Side chain choices for a minibinder against a nucleotidyl transferase domain

An aspartate in a surface loop sits at the heart of this site, flanked by a serine, a leucine and a proline. The target is a polymerase nucleotidyl transferase domain-containing protein from Betaproteobacteria, and the binder is a helical miniprotein of 64 residues. All structures and outcomes here are computed, and none has been tested in the lab.

Target sequence: MLDLTPRQKAEVCAIVDAHLGRSRVRVFGSRAQRRAKPFSDLDLLVLGAPLGAALRGTLEEAFDESDLPFRVDIAEAALLSPAFRAAIEPQALPLG

Starting binder: MTPEEELIRLMEEFERYLGQMSVPEARDSILRQYELAMALGIPAHTARYRAAKKRFFAYAEANQ

Modelled complex:
Amino acid sequence: MLDLTPRQKAEVCAIVDAHLGRSRVRVFGSRAQRRAKPFSDLDLLVLGAPLGAALRGTLEEAFDESDLPFRVDIAEAALLSPAFRAAIEPQALPLG
Amino acid sequence: MTPEEELIRLMEEFERYLGQMSVPEARDSILRQYELAMALGIPAHTARYRAAKKRFFAYAEANQ
Repeated sequence: MLDLTPRQKAEVCAIVDAHLGRSRVRVFGSRAQRRAKPFSDLDLLVLGAPLGAALRGTLEEAFDESDLPFRVDIAEAALLSPAFRAAIEPQALPLG
Repeated sequence: MTPEEELIRLMEEFERYLGQMSVPEARDSILRQYELAMALGIPAHTARYRAAKKRFFAYAEANQ
């Protein structure tokens, strides 16, 4: 279970589905570990091929224009160091 | 005070005095504005909240 209200989760899912599809996205960090504060970042892990600058920028803008009261940080699995990826992928949760 | 009156007061306070707030004070204002804006569902208030949120993020980055 993710530390997101139902309204927040719906908004995140709507943005992700509009551009990628939620099967490509996982949540890690404090919200996946159920230790987030209301202002904690939402850490998203994008699986598979890199997004490219245009799609990444479009996603960042969509989250900036959202109602969400916290920042959304996008990490791309294809671009992470092997060590960091190994640390987070087993703990990452589906968006749902 | 009604939730709408509280939201309007918070938005006016934030818009007028953000530069004199600490980052935690500004953050708490944004979080309360978010709660009230979502509960009320009034588009003009939601748009005003989004503008305040963007100003807060820039302010927090510049001051931290």

That aspartate is target Asp67, contacted by binder Tyr34 and Met38 from helix 2 and Tyr49 and Arg50 from helix 3. Binder Arg27, Leu31 and Phe56 rest against target Phe39, while binder Phe57 and Glu61 meet target Arg71. Each trial makes one substitution in the parent, meaning the best binder so far.

Trial 1 changes Glu61 to Trp in helix 3, and predicted affinity stays about level. The glutamate forms a salt bridge with target Arg71, whereas the tryptophan finds no lasting partner. This suggests that the bridge, in its starting geometry, contributes little. The parent is kept.

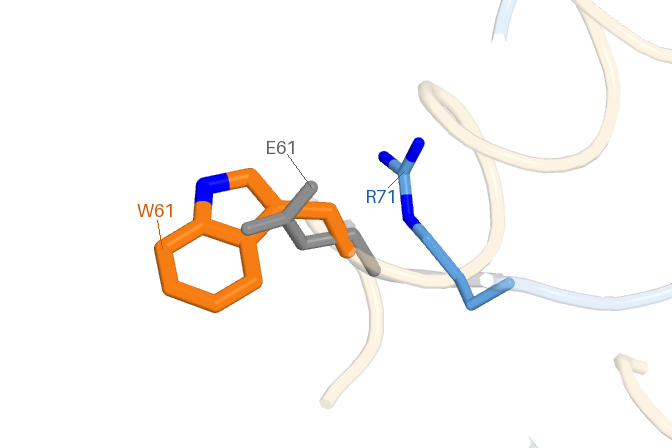
Glu61 to Trp, with the old side chain in gray, the new one in orange and target Arg71 in blue. Throughout, dashed lines are the polar contacts of just the one model drawn; the discussion ignores those that don't recur across predictions.

In trial 2, Met38 to Tyr scores below the parent. The methionine lies against target Arg7 and Asp67, and with tyrosine the binder cannot be placed reliably. A flexible side chain may fit this spot better than a rigid ring, so the methionine's shape could matter. Met38 stays.

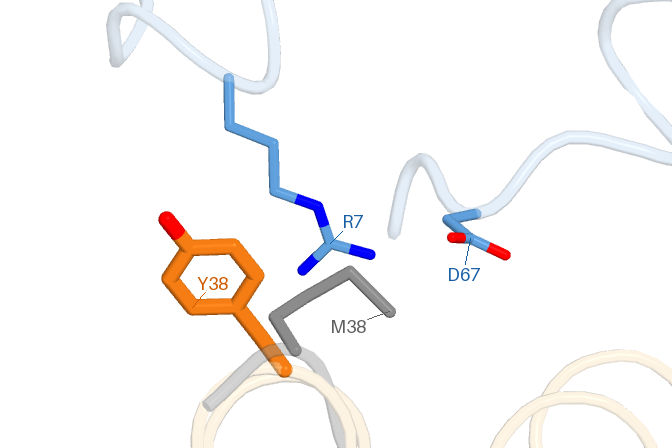
Met38 to Tyr beside target Arg7 and Asp67.

Trial 3, Lys53 to Glu, brings a large predicted loss and is discarded. From helix 3, the lysine donates hydrogen bonds to the backbone of target Ser66 and Leu68. The variant's binding mode is uncertain, but glutamate cannot donate those bonds, and its charge is probably unwelcome beside an acidic stretch of the target.

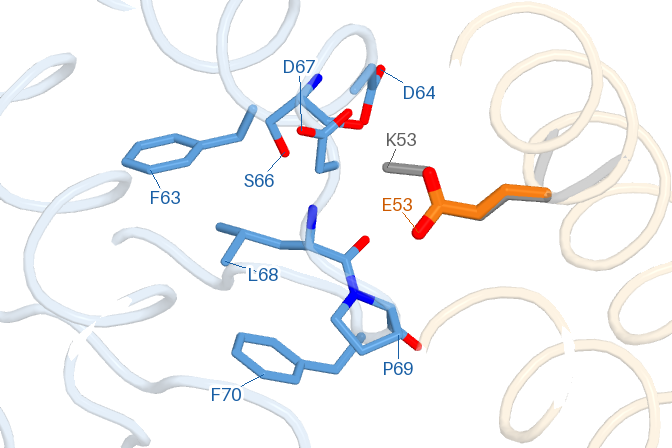
Lys53 to Glu, laid onto the parent's pose, with target residues including Ser66, Asp67 and Leu68.

With Tyr49 to Val in trial 4, predicted affinity decreases sharply. The tyrosine leans on target Asp67 and hydrogen bonds to its backbone, while the valine variant has no dependable placement. Valine is short and has no hydroxyl, so it likely gives up both interactions. Tyr49 remains.

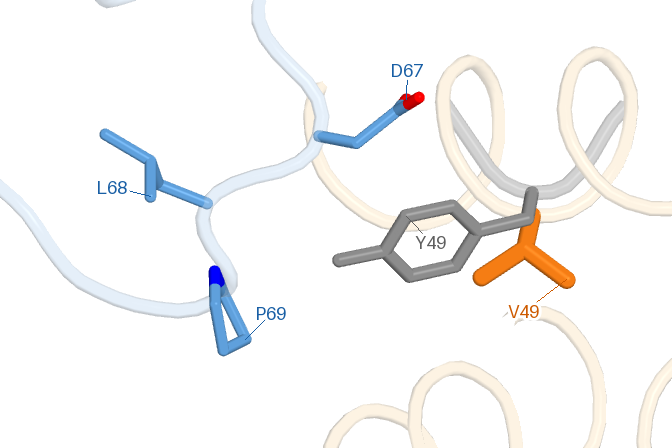
Tyr49 to Val near target Asp67, Leu68 and Pro69.

Trial 5 takes Phe57 to Tyr, which is predicted to weaken binding and is not kept. The phenylalanine ring sits against target Phe70 and Arg71, and its backbone hydrogen bonds to Arg71. The added hydroxyl may be awkward to accommodate, though the modelled complex is too uncertain to show why.

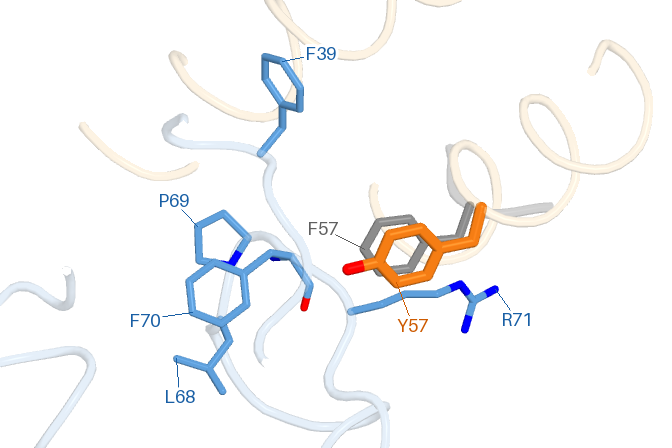
Phe57 to Tyr with target Phe39 and Leu68 through Arg71.

Tyr49 to Phe, in trial 6, scores below the parent and is also dropped. The ring survives, but the hydroxyl that bonds to the backbone of target Asp67 is gone, and the binder's position becomes doubtful. The loss is smaller than with valine, suggesting that ring and hydroxyl each contribute.

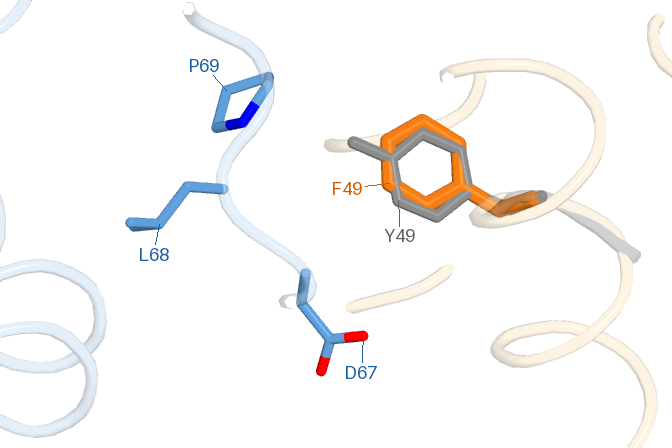
Tyr49 to Phe near target Asp67, Leu68 and Pro69.

Trial 7 changes Arg50 to Phe, and predicted affinity falls steeply. The parent's arginine forms a salt bridge with target Asp67, and no convincing complex emerges after the substitution. A nonpolar ring presumably leaves that carboxylate in the interface without its countercharge. Arg50 is retained.

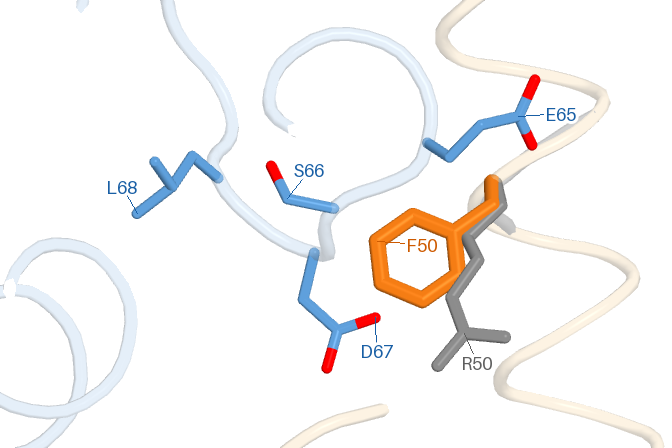
Arg50 to Phe, laid onto the parent's pose, with target Glu65 through Leu68.

In trial 8, Tyr34 to Phe gives a large predicted loss. The tyrosine hydrogen bonds to target Gln8 while its ring covers Asp67 and Pro69. Removing just the hydroxyl leaves the binder without a reliable placement, which points to the Gln8 bond as an important anchor. The parent stands.

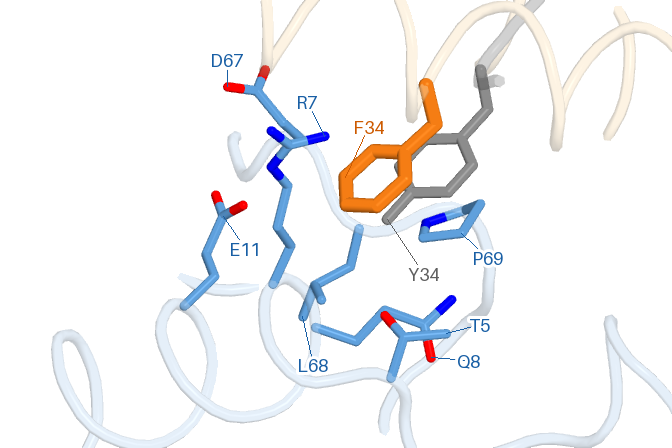
Tyr34 to Phe among target residues including Gln8, Asp67 and Pro69.

Trial 9, Tyr34 to Ile, scores far below the parent and is set aside. How this variant would dock is unclear. Isoleucine is hydrophobic, but it offers neither a hydrogen bond for target Gln8 nor a flat face for Pro69, and either lack could contribute.

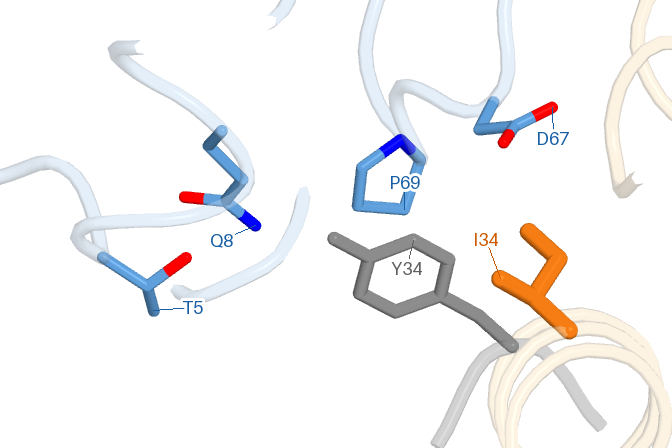
Tyr34 to Ile with target Thr5, Gln8, Asp67 and Pro69.

Trial 10 changes Glu61 to Asp, and predicted affinity increases. Both acids form a salt bridge with target Arg71, so the contacts alone do not explain the gain. The shorter side chain may give up less freedom when it pairs. The Asp61 design becomes the parent.

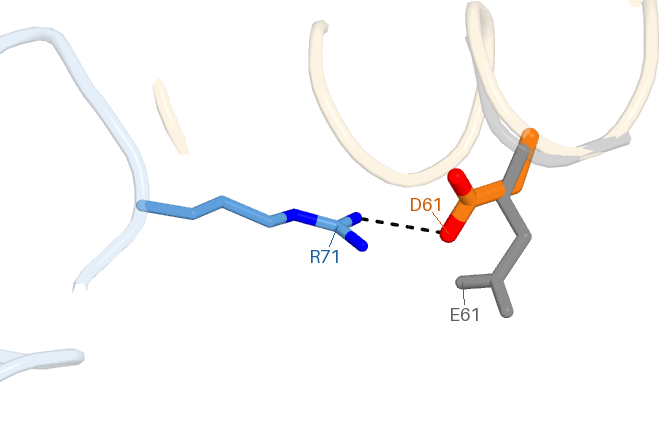
Glu61 to Asp beside target Arg71.

Tyr34 to Ala, in trial 11, is predicted to weaken binding greatly and is not carried forward. The variant has no well-defined position on the target. A methyl group cannot bond to target Gln8 and probably leaves a gap over Asp67 and Pro69.

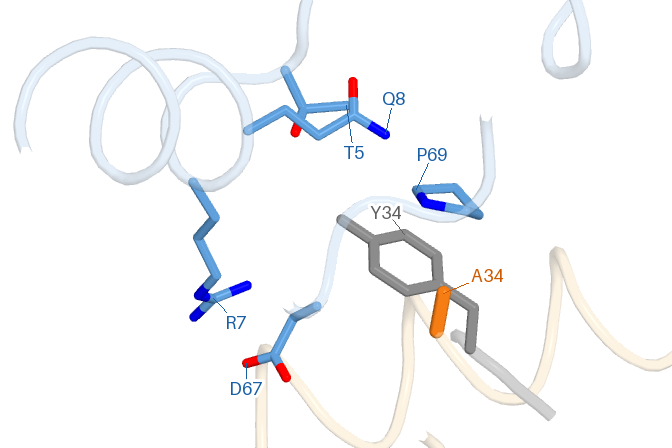
Tyr34 to Ala with target Thr5, Arg7, Gln8, Asp67 and Pro69.

Trial 12 takes Tyr34 to Leu, for a large predicted loss. Leucine supplies more bulk than alanine for target Asp67 and Pro69, yet the docking is again uncertain. Every replacement tried here lacks the hydroxyl that reaches Gln8, so hydrophobic packing alone appears insufficient. Tyr34 stays.

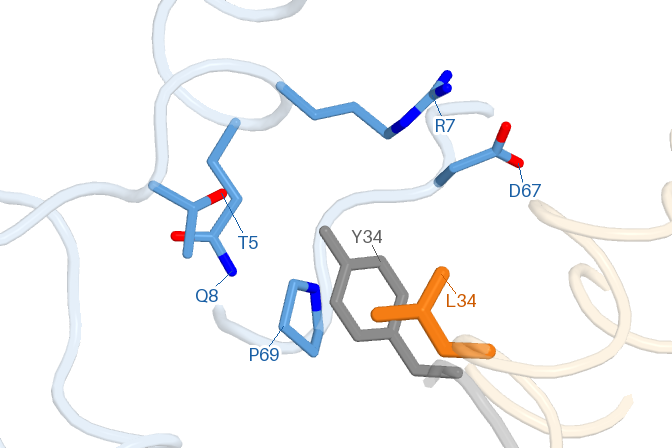
Tyr34 to Leu with target Thr5, Arg7, Gln8, Asp67 and Pro69.

In trial 13, Ala60 to Glu is predicted to strengthen binding. The alanine in helix 3 has no persistent target contact, whereas the glutamate joins binder Asp61 in pairing with target Arg71. The backbone hydrogen bond from binder Phe57 to Arg71, seen in the starting design, is also regained. The extra acid may help hold the arginine in place, and Glu60 enters the parent.

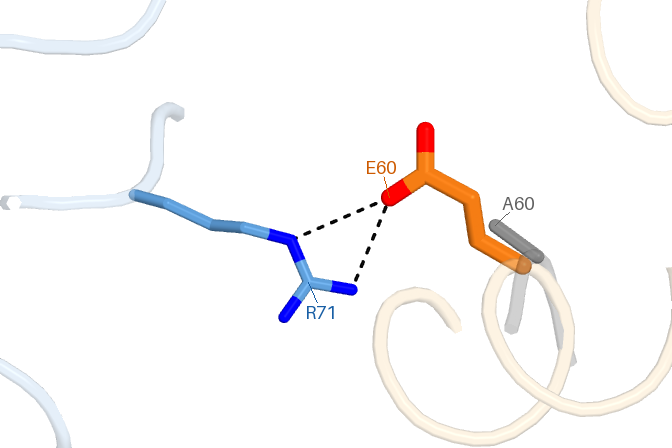
Ala60 to Glu beside target Arg71.

Trial 14, Lys53 to Phe, scores far below the parent, which keeps its lysine. The ring cannot hydrogen bond to the backbone of target Ser66 and Leu68, and no trustworthy pose results. Since neutral and acidic replacements both fare badly, losing the ammonium group seems a better explanation than repulsion alone.

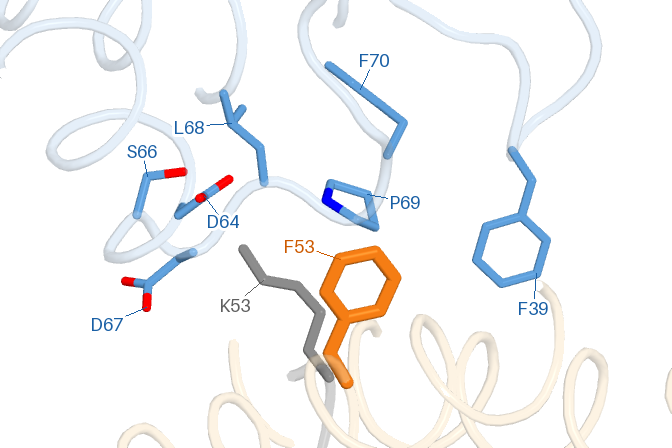
Lys53 to Phe among target residues including Phe39, Ser66 and Leu68.

Trial 15 makes Phe57 to Tyr on the current parent, and predicted affinity decreases. The tyrosine keeps the packing and backbone hydrogen bond with target Arg71, but trades packing against Phe70 for a hydrogen bond to that residue's backbone. The new polar contact may not repay the cost of taking a hydroxyl out of water. Phe57 remains.

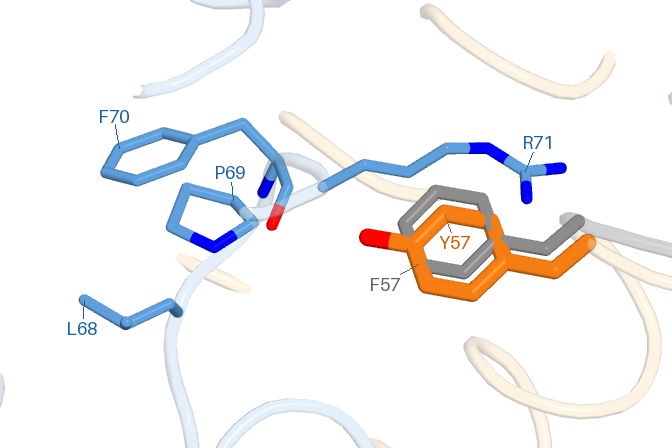
Phe57 to Tyr with target Leu68, Pro69, Phe70 and Arg71.

With Lys54 to Asn in trial 16 comes a predicted loss. The lysine in helix 3 forms a salt bridge with target Glu65, while asparagine instead hydrogen bonds to the backbone of Asp64. A long, positive side chain apparently suits this acidic patch better than a short, neutral one. The parent is unchanged.

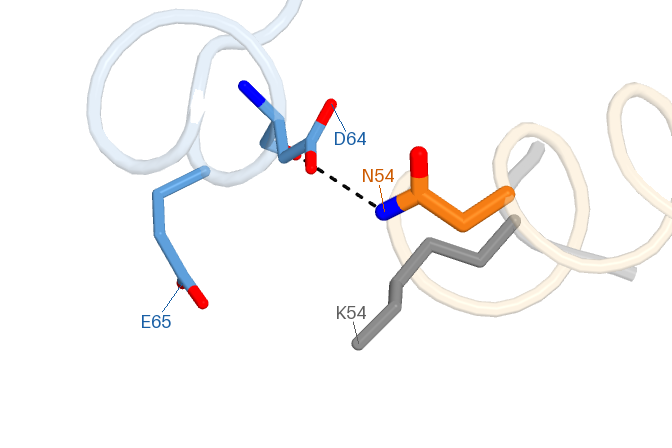
Lys54 to Asn near target Asp64 and Glu65.

Trial 17 changes Tyr17 to Asp in helix 1, for a large predicted gain. Neither residue makes a sustained contact with the target, so the interface offers no direct explanation. An effect on the binder's own fold or overall charge is possible, but speculative. Asp17 is carried forward.

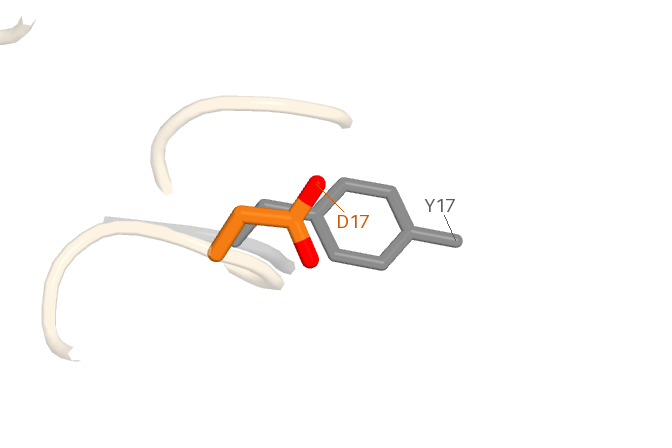
Tyr17 to Asp, with no target residue close enough to be drawn.

In trial 18, Phe57 to Tyr on the Asp17 parent leaves predicted affinity about the same. The tyrosine hydrogen bonds to the backbone of target Phe70 and Arg71 and keeps the existing Arg71 contacts. Packing against Phe70 is lost, however, as is binder Leu31's contact with target Pro69. These changes may roughly cancel in this background, and Phe57 is kept.

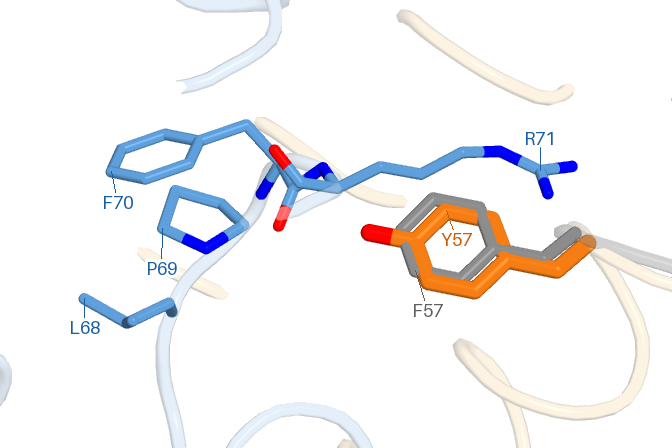
Phe57 to Tyr beside target Leu68 through Arg71.

Trial 19 returns Glu60 to Ala and scores about level with the parent. The salt bridge from this position to target Arg71 disappears with no evident cost, although introducing it helped earlier. Its value seems to depend on the rest of the sequence, which now includes Asp17. The parent retains Glu60.

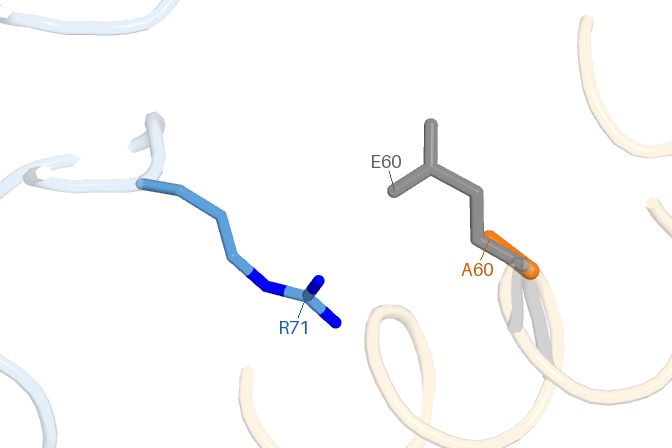
Glu60 to Ala beside target Arg71.

The best design is the one from trial 17, combining Glu61 to Asp, Ala60 to Glu and Tyr17 to Asp. It scores far above the starting binder, and its interface is predicted with confidence.

Final binder: MTPEEELIRLMEEFERDLGQMSVPEARDSILRQYELAMALGIPAHTARYRAAKKRFFAYEDANQ

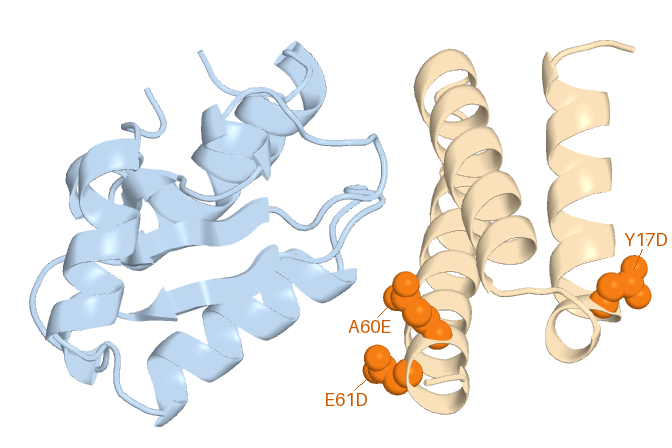
The final complex, with the target in pale blue, the binder in pale orange and binder Asp17, Glu60 and Asp61 as orange spheres.

The predictions favor a binder that meets the loop around target Asp67 with specific polar groups. Binder positions 34 and 49 want tyrosine, with a ring for packing and a hydroxyl for target Gln8 or the Asp67 backbone, respectively. Helix 3 should supply positive charge: Arg50 for target Asp67, Lys53 for the backbone of target Ser66 and Leu68, and Lys54 for target Glu65. Further along that helix the preference turns acidic, opposite target Arg71. Aspartate is favored at binder position 61, while glutamate at 60 appears dispensable in the final sequence.

Around these polar contacts, the predictions favor methionine over tyrosine at binder position 38, and phenylalanine at 57, where tyrosine at best draws level. Binder Arg27 and Leu31 cover target Phe39 but are untested, and Asp17 is favored for reasons the contacts do not reveal. The substitutions to avoid are those that strip the hydroxyl from either interface tyrosine or remove the positive charges facing the target's acidic stretch.